The target was probable N-acetyltransferase 14.

Target sequence: MIIRLATFNDIPQILTLVSNVIPTMKAAGNFQWNDDYPNKEVFTKDIDLNQLWVAEIDRAVAGVAAITTDQDAEYAQAGLDITETAIVTHRLAVNINYQGRGVAAALLIQAEQEAIRRGINTLRIDTNIANQATQKLFPKLGYVLAGEISLDLRPGLRFLCYEKRINHN

Starting antibody Fv, numbered sequentially along each chain: VH: EVQLVESGGGLVQPGGSLRLSCAASGFSSASHRSHWVRQAPGKGLEWVAYIYEYNGITYYADSVKGRFTISADTSKNTAYLQMNSLRAEDTAVYYCARVLYLRLSPFDYLFYWGQGTLVTVSS VL: DIQMTQSPSSLSASVGDRVTITCRASQSIYDNLAWYQQKPGKAPKLLIYSASYLRSGVPSRFSGSRSGTDFTLTISSLQPEDFATYYCQQENLGPRLTFGQGTKVEIK

The two are predicted to dock like this:
Amino acid sequence: MIIRLATFNDIPQILTLVSNVIPTMKAAGNFQWNDDYPNKEVFTKDIDLNQLWVAEIDRAVAGVAAITTDQDAEYAQAGLDITETAIVTHRLAVNINYQGRGVAAALLIQAEQEAIRRGINTLRIDTNIANQATQKLFPKLGYVLAGEISLDLRPGLRFLCYEKRINHN
Amino acid sequence: EVQLVESGGGLVQPGGSLRLSCAASGFSSASHRSHWVRQAPGKGLEWVAYIYEYNGITYYADSVKGRFTISADTSKNTAYLQMNSLRAEDTAVYYCARVLYLRLSPFDYLFYWGQGTLVTVSS
Amino acid sequence: DIQMTQSPSSLSASVGDRVTITCRASQSIYDNLAWYQQKPGKAPKLLIYSASYLRSGVPSRFSGSRSGTDFTLTISSLQPEDFATYYCQQENLGPRLTFGQGTKVEIK
Repeated sequence: MIIRLATFNDIPQILTLVSNVIPTMKAAGNFQWNDDYPNKEVFTKDIDLNQLWVAEIDRAVAGVAAITTDQDAEYAQAGLDITETAIVTHRLAVNINYQGRGVAAALLIQAEQEAIRRGINTLRIDTNIANQATQKLFPKLGYVLAGEISLDLRPGLRFLCYEKRINHN
Repeated sequence: EVQLVESGGGLVQPGGSLRLSCAASGFSSASHRSHWVRQAPGKGLEWVAYIYEYNGITYYADSVKGRFTISADTSKNTAYLQMNSLRAEDTAVYYCARVLYLRLSPFDYLFYWGQGTLVTVSS
Repeated sequence: DIQMTQSPSSLSASVGDRVTITCRASQSIYDNLAWYQQKPGKAPKLLIYSASYLRSGVPSRFSGSRSGTDFTLTISSLQPEDFATYYCQQENLGPRLTFGQGTKVEIK
């Protein structure tokens, strides 16, 4: 498994990965993703900003995540200090044919490495309340549940925010 | 309650240099993405430069590429625009602006603007 | 490159009038468009983002809409404080911003 920055050549496989994941999410009651988001332009911008990472297995894109410092203002609803700089992982997804192989964990470990490289002590991520897999994964990686939020642009959807603090001593 | 304050404008001769500063205070979830936008007297808005403080990525308008350098000092919450080889057509009010991150539309909308600082390039 | 064509370049109107300003994109930009208001000697202010979402504190007489590549800013009943120049803005490929040419709204 190779964890690397995405290139524009990865976009077709990333879009296929997302299109294949959306039906599974909807079947589980998770309606956060659709035809408008995340789309090609979102991933193109992530690549232009050198913030989109892929997990590659056998030359296939097995997973994707954006590792950023872009923090939602709504994180304050979970009691988080949104003025603190944090690594925030967005758009985490695993290819349905590569589940159970540690792909999501590897991408989140890369997010920790990016935090360490930059001297950032805090990592944050959120997940839809319907996503049981991530709610089990995040605590195993040392993330702590901070609280529930809603997004102003997606009323009716509910998300759980997690935070991990790391020590650079 | 984010506030942006530009400084460093003034009168300079063609071929000269100036360094603009944009100090931020009351910073919140405003992204670490900074823009400079200028406006020549009686003209419209023109985008000039961009920096993403996370990894130092920069972009420039073609009209300033090679002459202007955007930078930032995260510890001071300050962005800078170094302007070299100034020309008469660079005469403008220079605004700094910052983005608020919006998940479903992560494109740059300029929620926060400074008051502007005037740069005059004249013999 | 994506080109933005803003029209009209200026208009004259009376208090109470309905005012409409249009921006056209040369290709699809989805809802990735903002509207700004600028008064003389002042910095621009964001009014509308994502084509139709009103920034907090902006009066409800302002609205934005999209039809394909055509974007419209509407002021339903013009007030004295609305005489200003209005700009649309989109993000080109990469984090490069493009502004429309502006529309000056003047008192009749």

All structures and binding outcomes here were computed predictions, not laboratory measurements.

## Variant 1

Heavy-chain tyrosine 101, which lay against target Asp70, Asp72 and His90, was changed to threonine. This form was predicted to grip far less tightly than the starting design. Threonine reached only Asp70, suggesting it was too short to cover this patch.

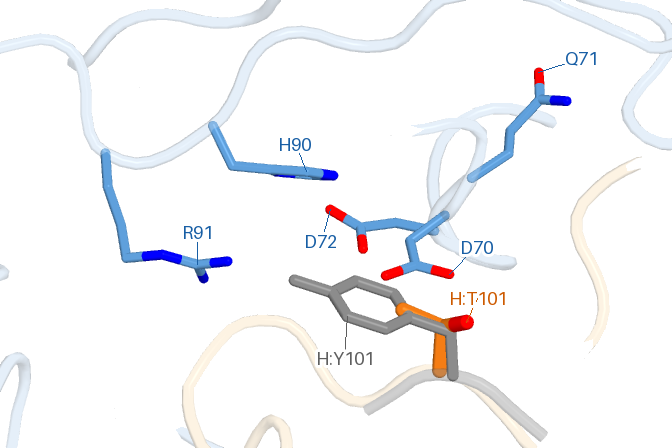
Heavy-chain tyrosine 101 (gray) to threonine (orange), with target Asp70, Asp72 and His90 (blue). The close-ups each come from a single predicted structure, whose polar contacts are dashed; only those that persist from model to model count as bonds in the text.

## Variant 2

The edits were heavy-chain asparagine 55 to leucine and tyrosine 101 to leucine, with light-chain tyrosine 53 to phenylalanine. Asn55 had hydrogen-bonded to the target's Leu49 backbone, and Tyr53 had touched target Leu153. Predicted affinity fell sharply from the start. No reliable pose emerged to show why.

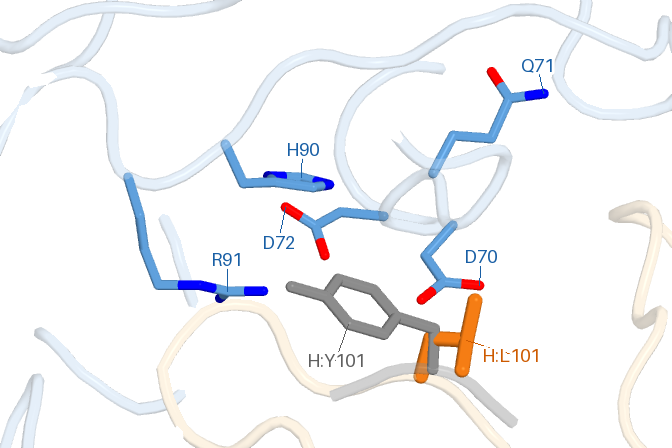
Heavy-chain tyrosine 101 to leucine, with target Asp70, Asp72 and His90.

## Variant 3

Heavy-chain tyrosine 101 to leucine came with tyrosine 52 to phenylalanine and tyrosine 59 to arginine. Tyr52 had hydrogen-bonded to target Gln51, and Tyr59 to the target's Asp48 backbone. The modelled grip loosened greatly. Arg59 gained a salt bridge to Asp48, but Phe52 lost its hydrogen bond, Leu101 touched only target Asp70, and heavy-chain Arg33 lost its bridge to that aspartate. The losses probably outweighed the gain.

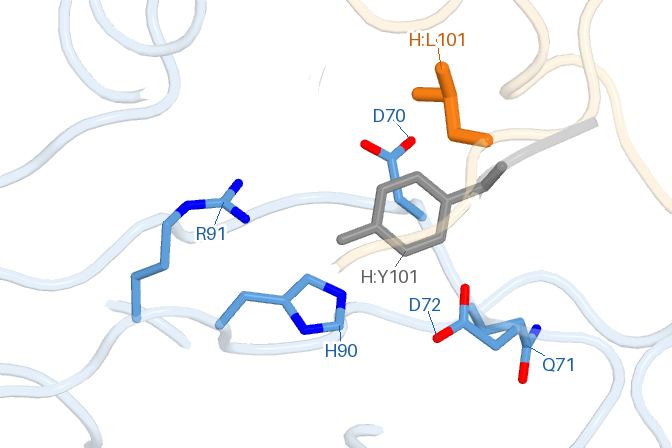
Heavy-chain tyrosine 101 to leucine, beside target Asp70, Asp72 and His90.

## Variant 4

The heavy-chain edits were serine 31 to aspartate, arginine 33 to tyrosine and tyrosine 59 to leucine. Ser31 had grazed target Asp70, Arg33's salt-bridge partner. The variant performed far worse than the start in prediction. Its pose was uncertain, though removing a positive charge and adding a negative one near Asp70 may have hurt.

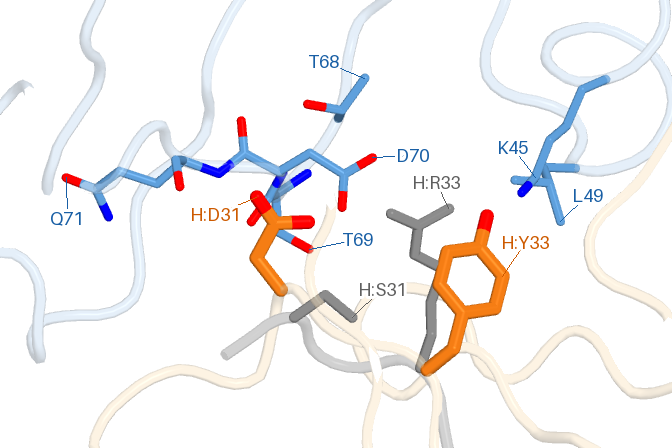
Heavy-chain arginine 33 to tyrosine and serine 31 to aspartate, overlaid on the earlier pose with target Lys45 and Asp70.

## Variant 5

Heavy-chain isoleucine 57, resting on target Leu49 and Asn50, was shortened to valine. The result was improved predicted binding, making this the best design so far. Valine kept both contacts, while heavy-chain Asn55 gained a hydrogen bond to the target's Asn50 backbone and heavy-chain His32 one to target Thr69. The smaller side chain perhaps let the loops settle closer.

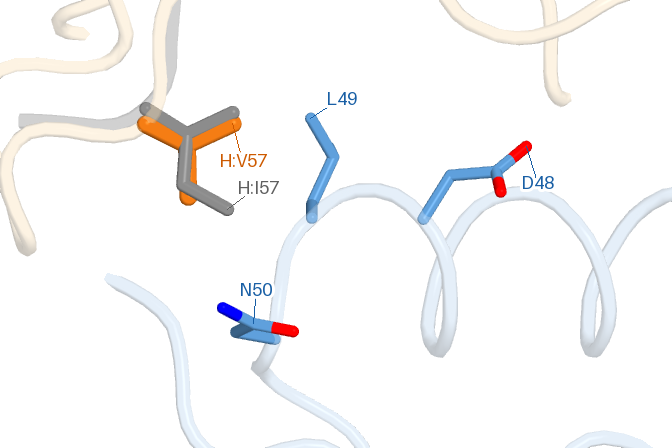
Heavy-chain isoleucine 57 to valine, with target Leu49 and Asn50.

## Variant 6

Heavy-chain leucine 104, which touched target Tyr37, Leu153 and Arg154, was changed to phenylalanine. This form was predicted to grip about as tightly as the Val57 design and was not kept. The ring traded target Leu153 for Leu151, apparently an even hydrophobic exchange.

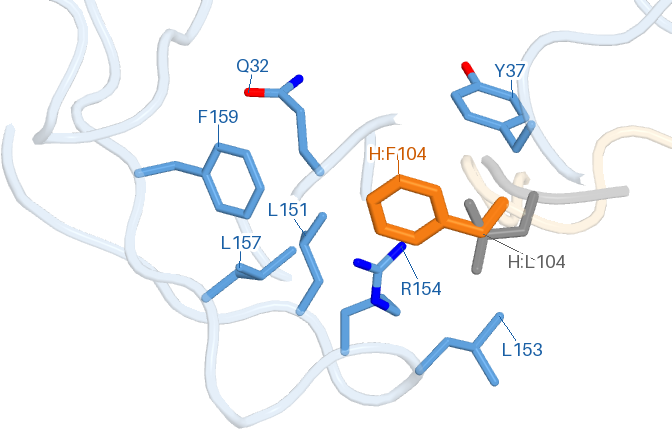
Heavy-chain leucine 104 to phenylalanine, with target Tyr37, Leu151, Leu153 and Arg154.

## Variant 7

Heavy-chain asparagine 55, hydrogen-bonded to the target backbone at Leu49 and Asn50, was lengthened to glutamine. Computed affinity was roughly maintained, and asparagine stayed. Glutamine bonded instead to target Arg118 and the Ile67 backbone, while heavy-chain Tyr54 lost its own bond there, so gains and losses probably cancelled.

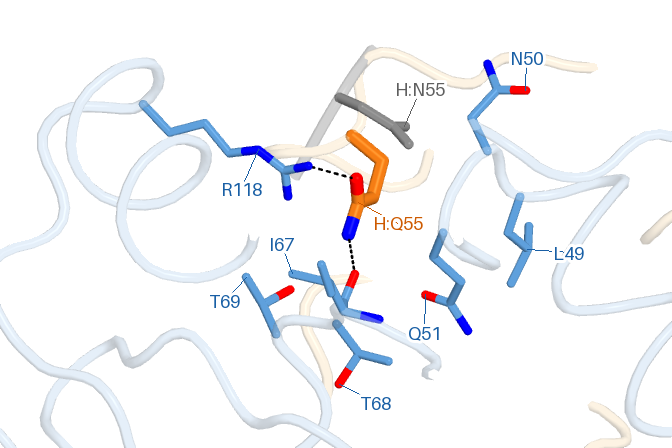
Heavy-chain asparagine 55 to glutamine, with target Leu49, Asn50, Ile67 and Arg118.

## Variant 8

Heavy-chain tyrosine 101 to aspartate and arginine 103 to valine joined light-chain tyrosine 49 to histidine. Arg103 had formed salt bridges with target Asp72 and Asp126, while Tyr49, in the framework, had brushed target Leu153. The predicted grip became much looser. No dependable pose resulted, but a more negative loop would plausibly suit this acidic patch poorly.

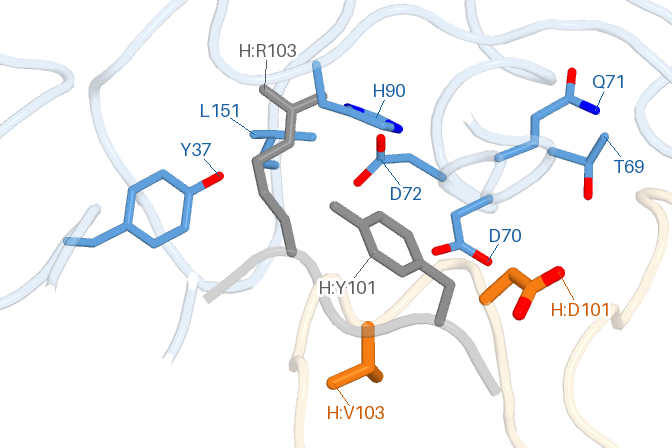
Heavy-chain arginine 103 to valine and tyrosine 101 to aspartate, overlaid on the earlier pose with target Asp70 and Asp72.

## Variant 9

The heavy-chain edits were arginine 33 to phenylalanine, tyrosine 52 to threonine and phenylalanine 107 to arginine. The old residues' target partners included Asp70, Gln51 and Glu41, respectively. In prediction, the variant fared far worse than the best design so far. It could not be placed reliably, leaving the cause unresolved.

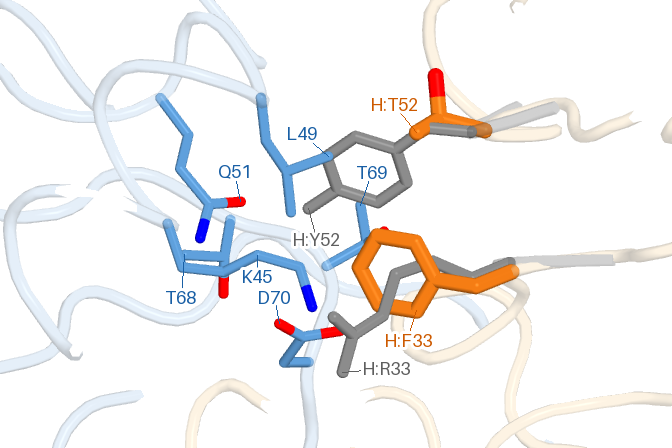
Heavy-chain tyrosine 52 to threonine and arginine 33 to phenylalanine, overlaid on the earlier pose with target Gln51 and Asp70.

## Variant 10

Heavy-chain phenylalanine 27 to leucine came with valine 57 to tyrosine and leucine 104 to aspartate. Phe27 had skimmed target Thr83, while Val57 and Leu104 had touched target Leu49 and Leu153, respectively. The upshot was much poorer predicted binding. Tyr57 hydrogen-bonded to target Asn50 and Asp104 paired with target Arg154, but both leucine contacts vanished. The polar gains may not have repaid the lost hydrophobic packing.

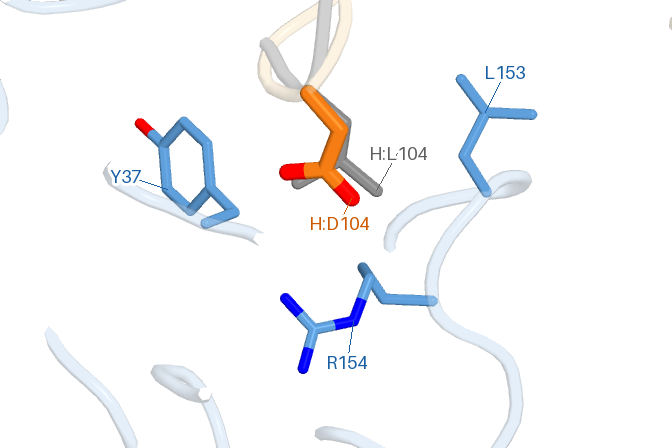
Heavy-chain leucine 104 to aspartate, with target Tyr37, Leu153 and Arg154.

## Variant 11

Heavy-chain proline 106, lying against target Glu41 and Val42, was changed to glycine. This form was expected to hold about as tightly, and proline stayed. Glycine lost the packing but preserved a backbone hydrogen bond to target Lys45, which may matter more than the ring.

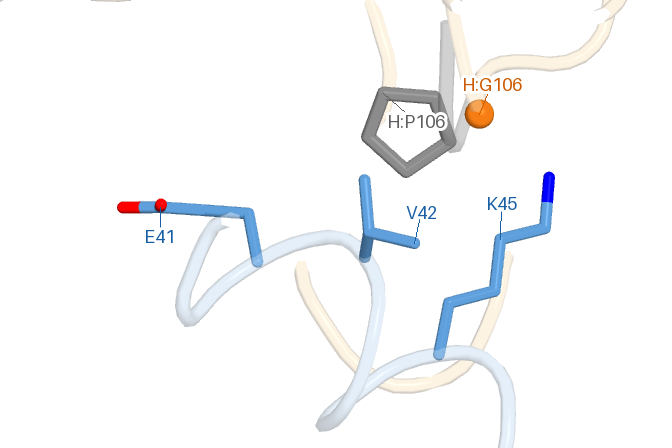
Heavy-chain proline 106 to glycine, with target Glu41, Val42 and Lys45.

## Variant 12

Heavy-chain serine 29, in glancing contact with target Gln71 and Ile82, was changed to leucine. Predicted affinity dropped steeply, and the pose became uncertain. Such faint contacts do not explain the loss, although leucine's bulk may have disturbed the loop.

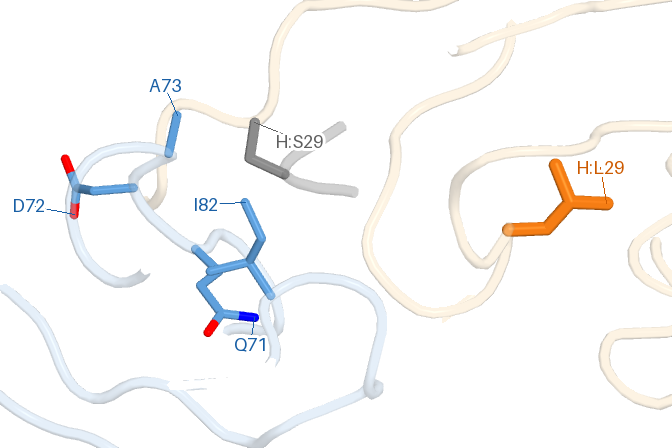
Heavy-chain serine 29 to leucine, overlaid on the earlier pose with target Gln71 and Ile82.

## Variant 13

Heavy-chain serine 29 to threonine and tyrosine 101 to phenylalanine accompanied light-chain glutamate 91 to asparagine. Tyr101 had hydrogen-bonded to target Arg91, and the glutamate had paired with target Lys45. The modelled grip loosened. Phe101 preserved the ring packing, but both polar links disappeared, and either loss could have contributed.

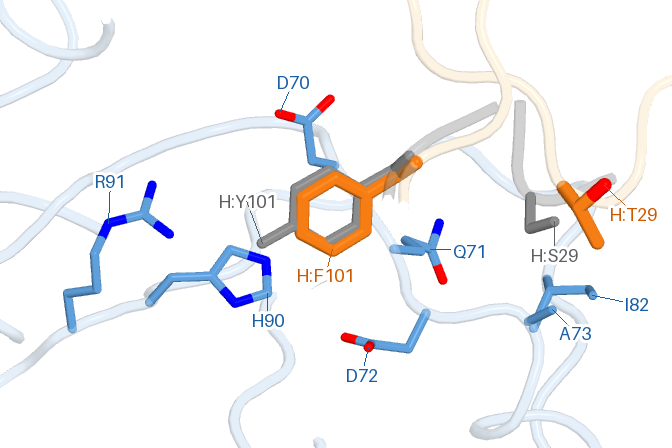
Heavy-chain tyrosine 101 to phenylalanine and serine 29 to threonine, with target Asp72, Ile82 and Arg91.

## Variant 14

Heavy-chain leucine 104 to phenylalanine returned, with light-chain tyrosine 30 to lysine and asparagine 92 to serine. Tyr30 had leaned on target Glu41, while Asn92 had no stable target partner. The variant performed better in prediction and became the best design so far, with all three edits kept. Lys30 formed a salt bridge with Glu41, Phe104 again reached target Leu151, and light-chain Leu93 settled against target Glu41, Thr44 and Lys45. Ser92 made no lasting contact. Since Phe104 alone had been neutral, the light-chain edits probably contributed, perhaps through the new charge pair.

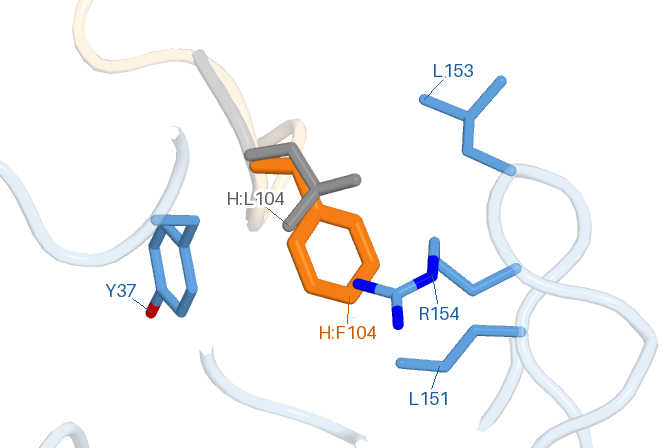
Heavy-chain leucine 104 to phenylalanine, beside target Tyr37, Leu151 and Arg154.

## Variant 15

Heavy-chain tyrosine 101 to asparagine was combined with light-chain leucine 93 to glycine and glycine 94 to valine. Leu93 had lain along the target helix bearing Lys45, and Gly94's backbone had hydrogen-bonded to target Asp48. The net result was poorer predicted binding. Both light-chain positions nearly lost contact, which probably hurt. Asn101 left target His90 but hydrogen-bonded to Asp72, perhaps partly compensating for the missing ring.

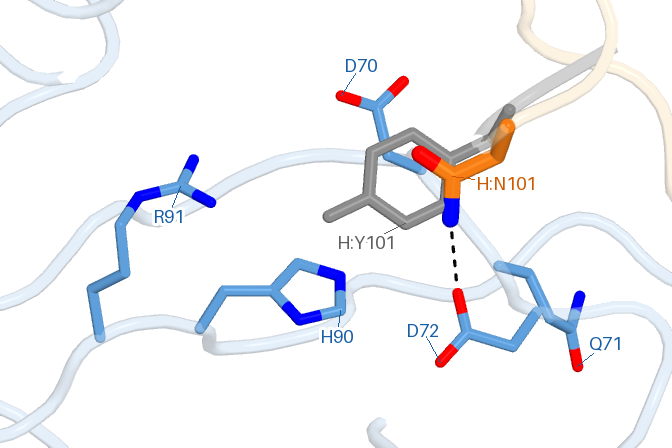
Heavy-chain tyrosine 101 to asparagine, with target Asp70, Asp72 and His90.

## Variant 16

The heavy-chain edits were tyrosine 59 to leucine, arginine 103 to phenylalanine and proline 106 to glutamate. The old residues' target partners included Asp48, Asp72 and Glu41, respectively. This form was predicted to grip far less tightly. Without a trustworthy pose, lost salt bridges and repulsion from Glu41 remained only possible explanations.

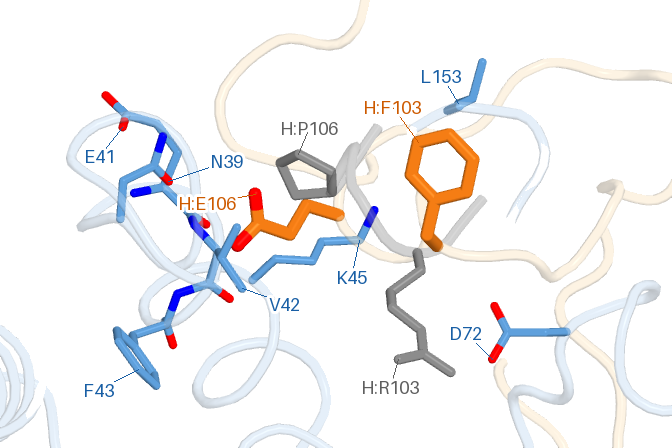
Heavy-chain arginine 103 to phenylalanine and proline 106 to glutamate, overlaid on the earlier pose with target Glu41 and Asp72.

## The final design

Variant 14 was the best overall, with far better predicted binding than the start. It carried heavy-chain Val57 and Phe104 and light-chain Lys30 and Ser92.

Final sequence: VH: EVQLVESGGGLVQPGGSLRLSCAASGFSSASHRSHWVRQAPGKGLEWVAYIYEYNGVTYYADSVKGRFTISADTSKNTAYLQMNSLRAEDTAVYYCARVLYLRFSPFDYLFYWGQGTLVTVSS VL: DIQMTQSPSSLSASVGDRVTITCRASQSIKDNLAWYQQKPGKAPKLLIYSASYLRSGVPSRFSGSRSGTDFTLTISSLQPEDFATYYCQQESLGPRLTFGQGTKVEIK

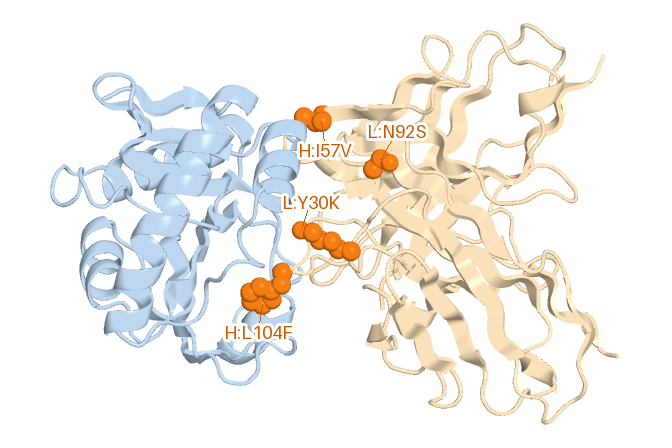
The final complex, with the target pale blue, the binder pale orange and the changed side chains as orange spheres.

The predictions favored complementary charges: heavy-chain Arg33 and Arg103 facing target Asp70, Asp72 and Asp126, heavy-chain Asp108 and light-chain Glu91 around target Lys45, and light-chain Lys30 beside target Glu41. None of these was tested alone, nor were light-chain Leu93 and Gly94, which lay along the target helix.

In the heavy chain, they favored tyrosine at 101, valine at 57 and a small residue at 29, with tyrosines 50, 52, 54 and 59 supplying packing and hydrogen bonds. They accepted leucine or phenylalanine at 104, either amide at 55, and proline or glycine at 106. They argued against threonine at 101, leucine at 29, and combinations that removed the interface arginines or traded hydrophobic packing for polar contacts.